The target is a DUF1499 domain-containing protein from Fusobacteriia.

Target sequence: MKYILILSLLLLVGCTPATKKETGIIQGKFYPCPTSPNCVSSMVIEKNSHYIKPIVYNNITRNLAKEKIIVILEKSKNTTIIEYNDEYIHAEVRSAFFKFIDDIEFYFPKDKNIIHVRSLARTGYSDFGVNRKRMEKIRVKFYE

Starting binder sequence: QEEFEEELAYLEALEAQMKIAMIELARLGEDGDMDPEDYQEIMDDMERYLINIEYLIKQVKKKMKKKQ

Folding the sequences together gives this model.
Amino acid sequence: MKYILILSLLLLVGCTPATKKETGIIQGKFYPCPTSPNCVSSMVIEKNSHYIKPIVYNNITRNLAKEKIIVILEKSKNTTIIEYNDEYIHAEVRSAFFKFIDDIEFYFPKDKNIIHVRSLARTGYSDFGVNRKRMEKIRVKFYE
Amino acid sequence: QEEFEEELAYLEALEAQMKIAMIELARLGEDGDMDPEDYQEIMDDMERYLINIEYLIKQVKKKMKKKQ
Repeated sequence: MKYILILSLLLLVGCTPATKKETGIIQGKFYPCPTSPNCVSSMVIEKNSHYIKPIVYNNITRNLAKEKIIVILEKSKNTTIIEYNDEYIHAEVRSAFFKFIDDIEFYFPKDKNIIHVRSLARTGYSDFGVNRKRMEKIRVKFYE
Repeated sequence: QEEFEEELAYLEALEAQMKIAMIELARLGEDGDMDPEDYQEIMDDMERYLINIEYLIKQVKKKMKKKQ
């Protein structure tokens, strides 16, 4: 009964626009983060509030690093891999209750043993730090 | 002006209802009736929704002040 009241409040808000934001790799770079505090990227300077460290790997191949990310995403709740290719993985993540959609992206340059990462919310102003928290959990699982 | 006041009243009512729902969820979590990870995921999601409602309220108040 308590959850019925909460659910009915969501219906009164109406449709939350799930406007797709730009994703993908353009000349070896992610699209930039918006100014809002709902995006993290490893391709901004460290002093930028959107900065998050890339995932560094050693003693494994680039293909194995990519396969590890795919396995992590496949085992993750509410996560759907949208596309992947030789250098790039894109997945969507839906939040537990309100089903906010976040896009997460991984870029695997051929000339460095790093995984560049980007994670951003499609809607809203703030994500309460969820995109950063999620990416740090993925980093932990990658090194396990 | 009236349009902004109606929007503000709606958003403030929604903010209040969300805070009540979060209090009830917190009581369920304290009683141990929920998996701690599930509780935290739902609470984080409610916090995320609430912070965005508060942002929208701030923006509406800002627009109302500009019209003054």

Every structure and binding outcome here is a prediction from modelled complexes, not a measurement.

## Design 1: position 46

Problem: The template, our best binder so far, is initially the starting sequence. Determine whether its M46→A variant is predicted to retain, exceed or fall short of its binding.

Solution: It falls short. On the binder's second helix, M46 packs against target I6, F97 and F98. Alanine only grazes F98, and the binder shifts, probably because a methyl group cannot fill this hydrophobic space. M46 stays.

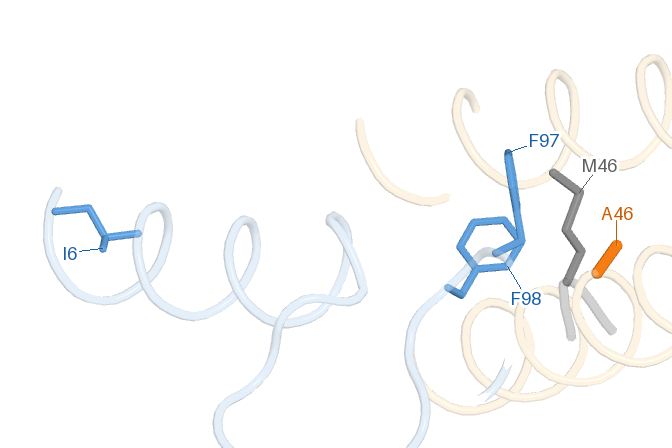
M46→A beside target I6, F97 and F98, with the old side chain gray, the new one orange and target residues blue. Here and below, any dashes link polar atoms that lie close in one sampled model; the text follows the consensus of the predictions, so the two can differ.

## Design 2: positions 38, 44 and 47

Problem: Is the D38→Y, D44→Y, E47→Q variant a poorer predicted binder than the template?

Solution: No, it is about equivalent. On the second helix, D38 and D44 give up salt bridges to target K77 and K133. Y38 finds no steady partner, but Y44 packs against target F128 and K133, perhaps compensating. Q47 rests on F128 as the glutamate did. The template is unchanged.

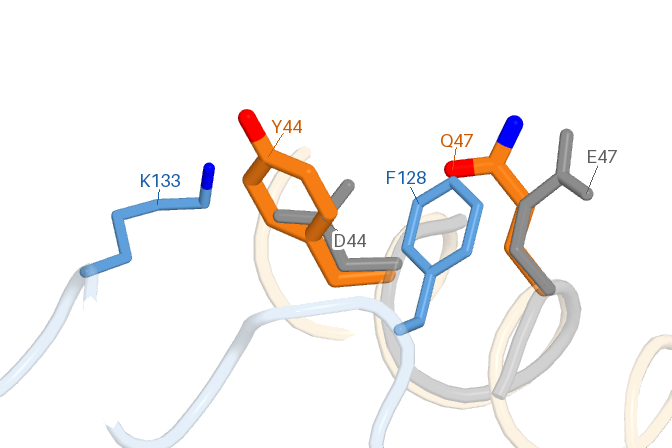
D44→Y and E47→Q with target F128 and K133.

## Design 3: positions 40, 48 and 55

Problem: Do Q40→L, R48→I and Y55→R together impair predicted binding?

Solution: Yes, severely, and the model cannot place the binder reliably. In the template's second helix, Q40 brushes target K133, Y55 lies against target Y125, and R48 packs on target F100 and D127 while pairing with D102. Isoleucine cannot form that salt bridge, a plausible cause, though the other swaps may contribute. None is kept.

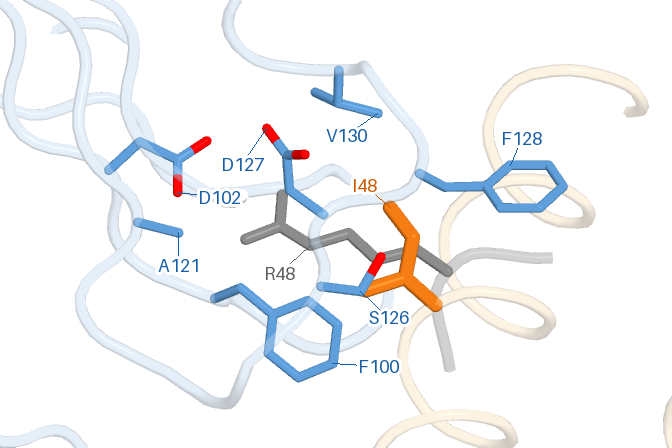
R48→I near target F100, D102 and D127.

## Design 4: positions 21, 40 and 56

Problem: Determine whether A21→Q, Q40→E, L56→D is predicted to retain, exceed or fall short of the template's binding.

Solution: It exceeds it. On the first helix, A21 hardly reaches target I6, whereas glutamine packs along L5, I6 and L7 and hydrogen-bonds to the I6 backbone. On the second, E40 turns a glancing contact into salt bridges with target K133 and K137. Position 56 has no steady contact either way. Both new interactions may help, but neither is tested alone. All three swaps enter the template.

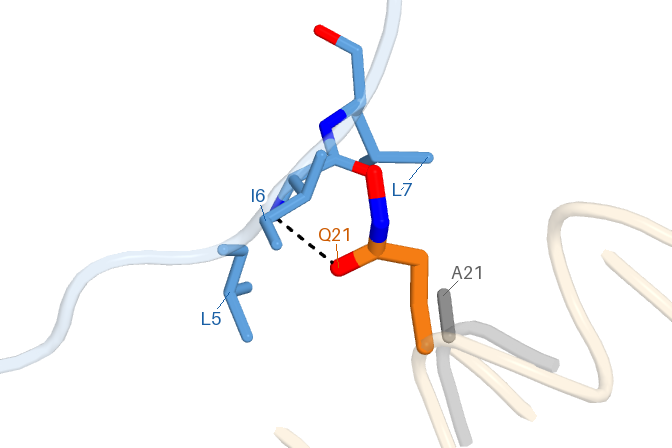
A21→Q alongside target L5, I6 and L7.

## Design 5: position 46 again

Problem: Is the M46→F variant expected to be a poorer binder than the template?

Solution: No, a better one. In this template, M46 packs only on target F97, while phenylalanine reaches I6, F97 and F98. Nearby, binder I42 gains packing on target Y3, and binder D45 on target S95. The broad ring seems to fill the aromatic patch better than methionine, and far better than alanine. F46 is carried forward.

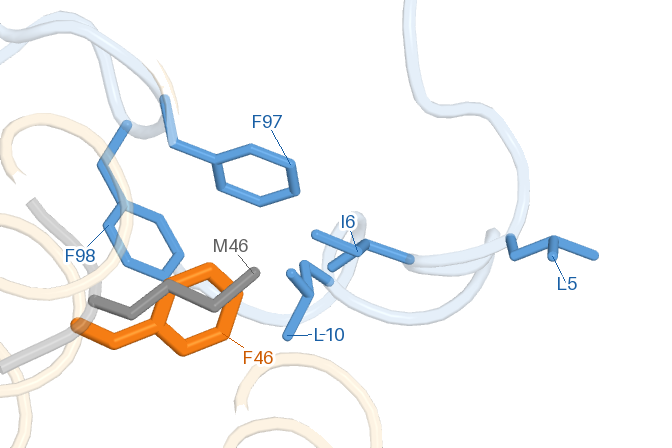
M46→F among target I6, F97 and F98.

## Design 6: positions 17, 38 and 46

Problem: Does combining Q17→I, D38→M and F46→V impair modelled binding?

Solution: Yes, it does. Q17, on the first helix, loses its packing and backbone hydrogen bond with target L9. D38 loses target Y3 and the K77 salt bridge. Valine at 46 reaches only target F98, consistent with a need for bulk there, although the blame cannot be divided. We keep the template.

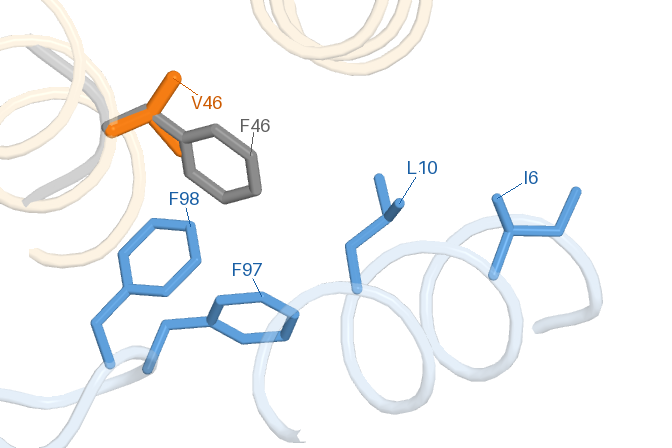
F46→V facing target I6, F97 and F98.

## Design 7: positions 18, 24 and 35

Problem: Determine whether M18→F, E24→P, D35→T should retain, exceed or fall short of the template's predicted binding.

Solution: It falls short. F18 packs on target F98 as methionine did. Position 24 trades a faint contact with target L5 for packing on Y3, but proline may distort the first helix. In the loop, T35 lacks D35's backbone hydrogen bond to target Y3, and binder M34 and I42 also lose that tyrosine. The swaps are dropped.

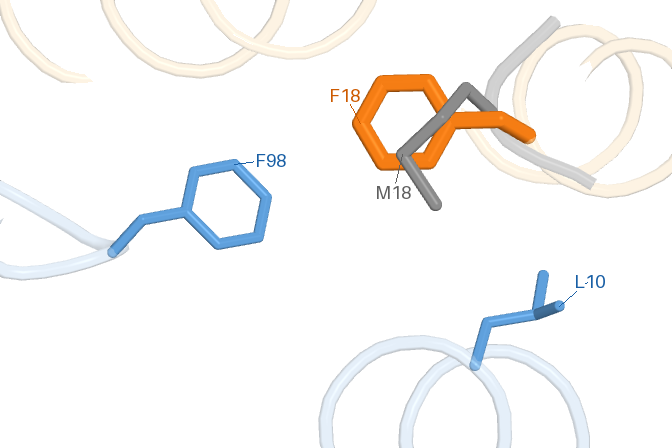
M18→F near target L10 and F98.

## Design 8: position 41

Problem: Is the E41→D variant a poorer predicted binder than the template?

Solution: No, a comparable one. Shortening this second-helix acid removes its salt bridge to target K77 and leaves it skimming A96 and K137. That bridge appears dispensable, perhaps because binder D38 also pairs with K77 in the template. E41 remains for now.

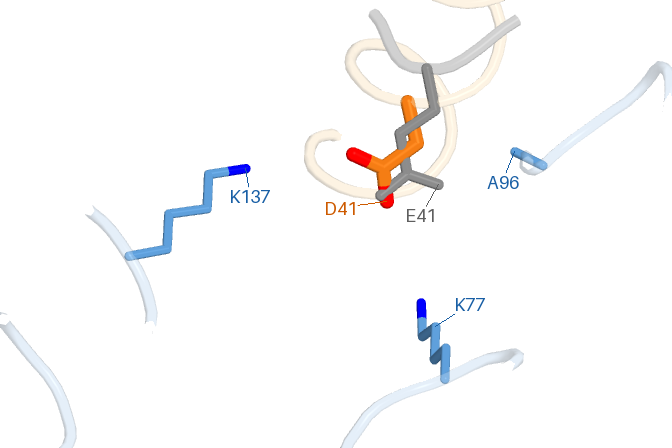
E41→D with target K77, A96 and K137.

## Design 9: position 45

Problem: Does D45→F impair predicted binding?

Solution: Yes, drastically, leaving no trustworthy pose. From the second helix, D45 hydrogen-bonds to target S95 and the backbone of F97 and F98, and packs against those residues. Despite its aromatic neighbours, this site apparently needs a compact hydrogen-bond acceptor. A phenyl ring cannot take over those bonds and is probably too large. D45 stays.

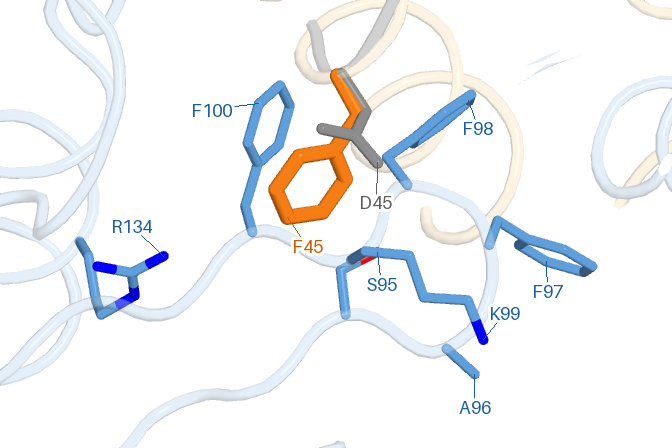
D45→F beside target S95, F97 and F98.

## Design 10: positions 34, 47 and 49

Problem: Determine whether M34→I, E47→N, Y49→F is expected to retain, exceed or fall short of the template's binding.

Solution: It roughly retains it. In the loop, I34 loses methionine's packing on target Y3, while N47 still meets target F128. On the second helix, F49 lets go of target V13 but holds F98 and F100, suggesting that the ring matters more than the hydroxyl. Nothing is adopted.

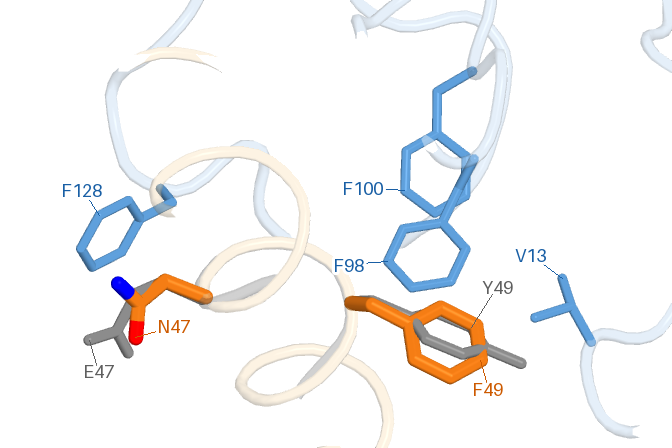
Y49→F and E47→N with target V13, F98, F100 and F128.

## Design 11: position 21

Problem: Is the Q21→E variant a poorer binder than the template in the predictions?

Solution: No, they are about equal. Q21 only brushes target I6 and L7 in the current template. Glutamate packs on I6 and hydrogen-bonds to its backbone, but binder Y10 loses its bond to the target L12 backbone, and binder Y49 loses target V13. Gains and losses may cancel. Q21 stays.

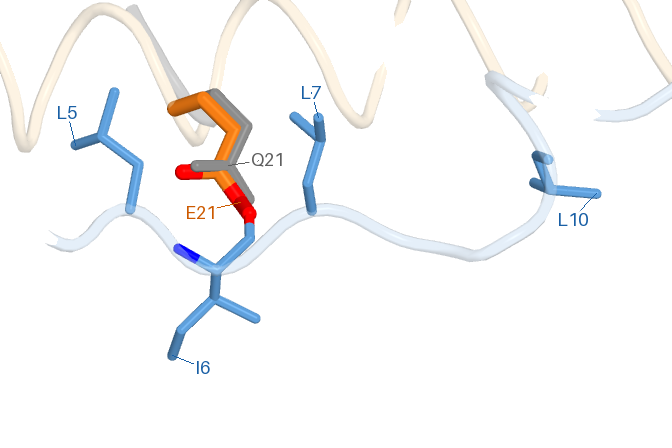
Q21→E next to target I6 and L7.

## Design 12: positions 47, 48 and 55

Problem: Do E47→Q, R48→F and Y55→Q impair predicted binding?

Solution: Yes, greatly, and no dependable complex emerges. In the template, these residues meet target F128, the F100/D102/D127 site and Y125, respectively. Q47 was tolerated in design 2, so suspicion falls on the other swaps. As in design 3, the charge at 48 and the ring at 55 disappear together, so their effects cannot be separated. The template stands.

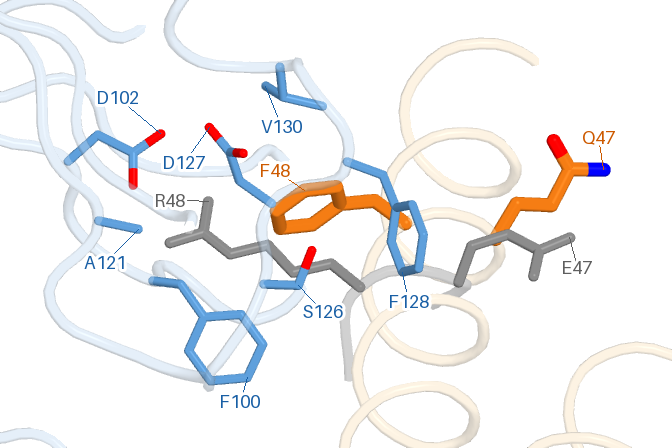
R48→F and E47→Q near target F100, D102, D127 and F128.

## Design 13: position 55

Problem: Determine whether Y55→F is predicted to retain, exceed or fall short of the template's binding.

Solution: It retains it. Phenylalanine packs on target Y125 as tyrosine does, so the hydroxyl seems unnecessary. Elsewhere, binder Q21 gains a hydrogen bond to the target I6 backbone, while contacts with target L12 and V13 fade. Y55 remains.

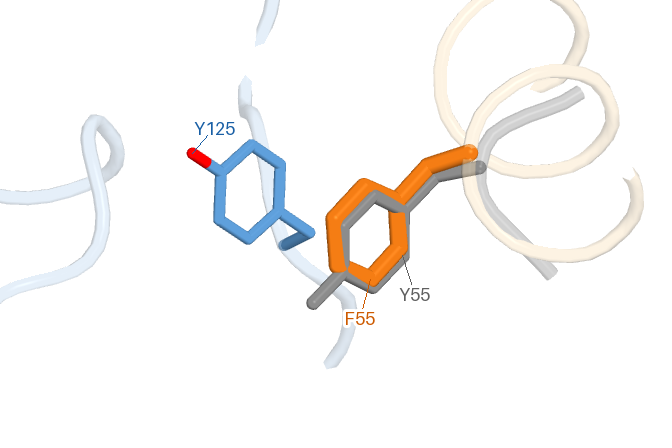
Y55→F against target Y125.

## Design 14: position 33

Problem: Is the D33→E variant expected to be a poorer binder than the template?

Solution: No, much the same. Either acid at this loop position scarcely reaches target Y3, so the extra length has little to act on. We keep D33.

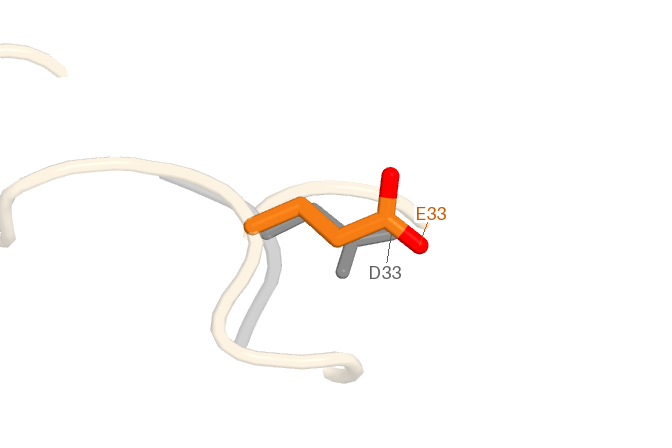
D33→E, with no target residue near enough to be drawn.

## Design 15: position 47

Problem: Does E47→M impair modelled binding?

Solution: No, it is left essentially intact. Methionine rests on target F128 like the glutamate, glutamine and asparagine before it, suggesting a contact that cares little about charge or polarity. Binder Y10's bond to the target L12 backbone lapses without evident cost. The template is unchanged.

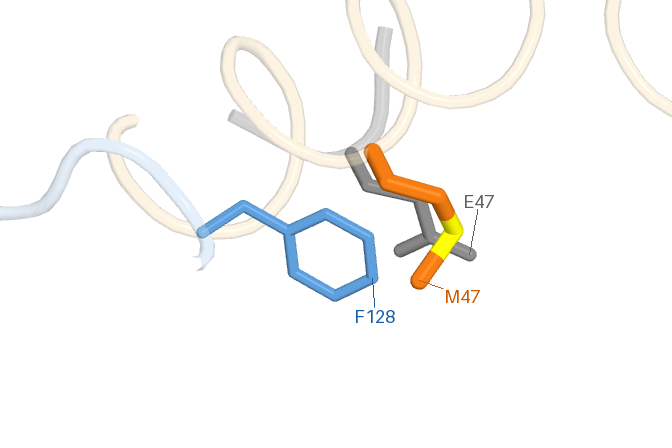
E47→M beside target F128.

## Design 16: positions 18, 41 and 47

Problem: Determine whether M18→L, E41→D, E47→N is predicted to retain, exceed or fall short of the template's binding.

Solution: It exceeds it. The contacts do not explain why: L18 touches target F98 less than methionine did, D41 gives up the salt bridge to target K77, and N47 stays on target F128. D41 and N47 each appeared in neutral designs, but M18→L is never tested alone, so the credit goes to the combination. It becomes the template.

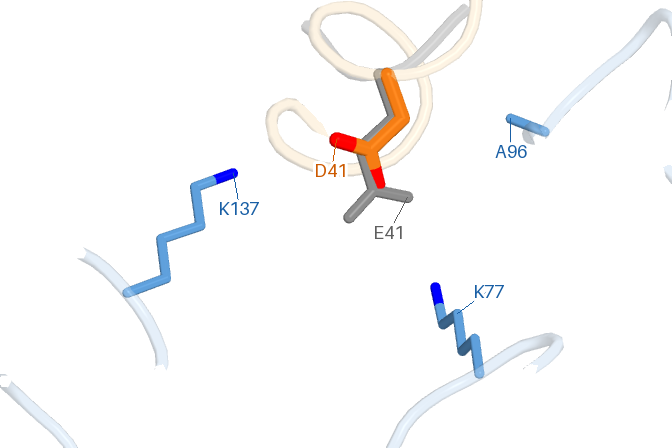
E41→D with target K77, A96 and K137.

## Design 17: positions 28, 46 and 51

Problem: Is the L28→A, F46→L, I51→P variant a poorer predicted binder than the template?

Solution: Yes, far poorer, with no reliable placement on the target. In the template, L28 on the first helix just grazes target L5, F46 packs on target F97 and F98, and I51 on target S126. Proline at 51 probably disrupts the second helix, which carries most of the interface, and the smaller leucine at 46 may add to the damage. None is kept.

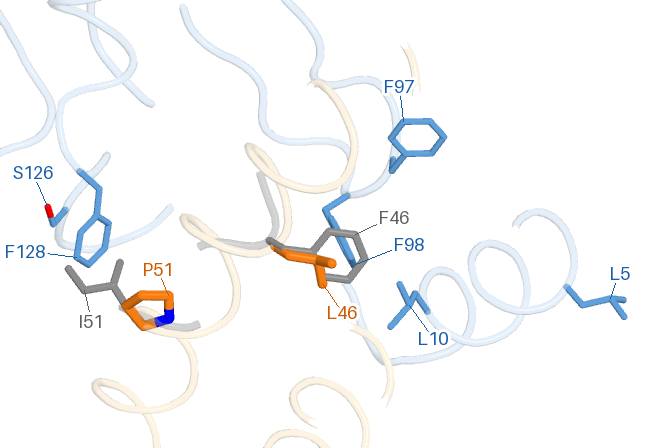
F46→L and I51→P near target F97, F98, S126 and F128.

## Design 18: positions 33, 35 and 48

Problem: Do D33→T, D35→Q and R48→K impair predicted binding?

Solution: Yes, they do. Lysine preserves arginine's packing on target F100 and D127 and its salt bridge to D102, and no longer sits close to the like charge of target R134. However, both loop positions lose touch with target Y3, and binder D38 loses a salt bridge to target K2. As in design 7, the loop is a suspect, though lysine is not cleared. The template stays.

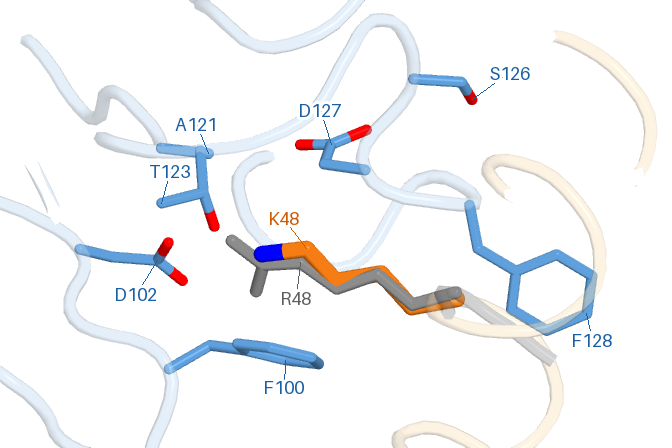
R48→K with target F100, D102 and D127.

## Design 19: positions 24, 25 and 46

Problem: Determine whether E24→R, L25→Y, F46→Y should retain, exceed or fall short of the template's predicted binding.

Solution: It falls far short. Position 24 has no steady contact before or after. On the first helix, Y25 packs on target F97 instead of leucine's partner L5, while Y46 still meets F97 and F98. Binder D45 exchanges packing on target S95 for F100, and binder D38 loses target K2. Crowding around F97 or a buried hydroxyl could be responsible, but the contacts leave the size of the drop unexplained. The swaps are discarded.

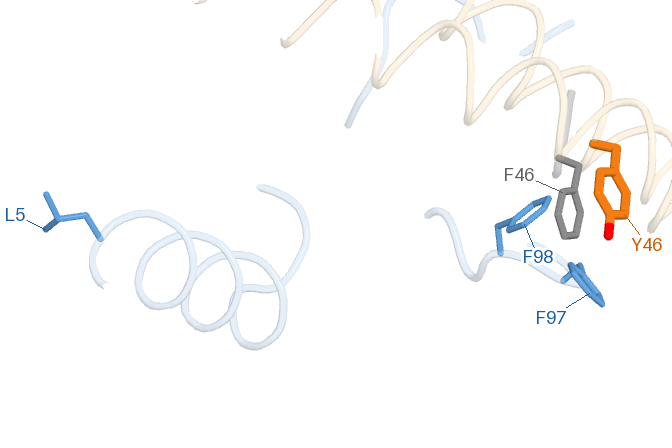
F46→Y near target L5, F97 and F98.

## What the predictions favor

The best binder overall is design 16, predicted to bind far better than the start, with a confidently modelled interface. It carries M18→L, A21→Q, Q40→E, E41→D, M46→F, E47→N and L56→D.

Final binder sequence: QEEFEEELAYLEALEAQLKIQMIELARLGEDGDMDPEDYEDIMDDFNRYLINIEYDIKQVKKKMKKKQ

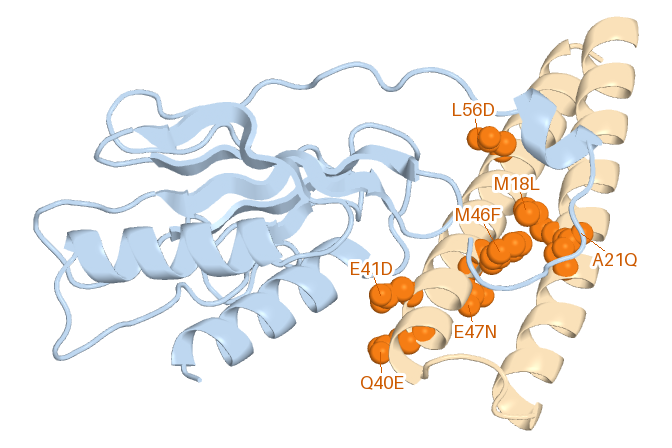
The whole final complex, with the target pale blue, the binder pale orange and side chains that differ from the start as orange spheres.

The predictions favor an intact second helix laid across target F97, F98 and F100. Its clearest preferences are aspartate at 45, bonding to target S95 and the neighbouring backbone, and phenylalanine at 46, filling the hydrophobic patch. Less directly, they support a positive charge at 48 facing target D102, and aromatic rings at 49 and 55, with or without a hydroxyl. Binder N52 bonds to the backbone of target Y125 and S126 but is never varied.

Around this core, the favored design sets acids at 38, 40 and 44 against target lysines, though some of these salt bridges can be traded away. Glutamine or glutamate at 21 reaches the target I6 backbone, and the loop at D35 holds target Y3. Position 47 accepts varied side chains, and either acid serves at 33 and 41.

The predictions argue most directly against a bulky ring at 45 and alanine at 46. Designs with several swaps also caution against proline within either helix, replacing D35, putting tyrosines at both 25 and 46, and removing the charge at 48 along with the ring at 55.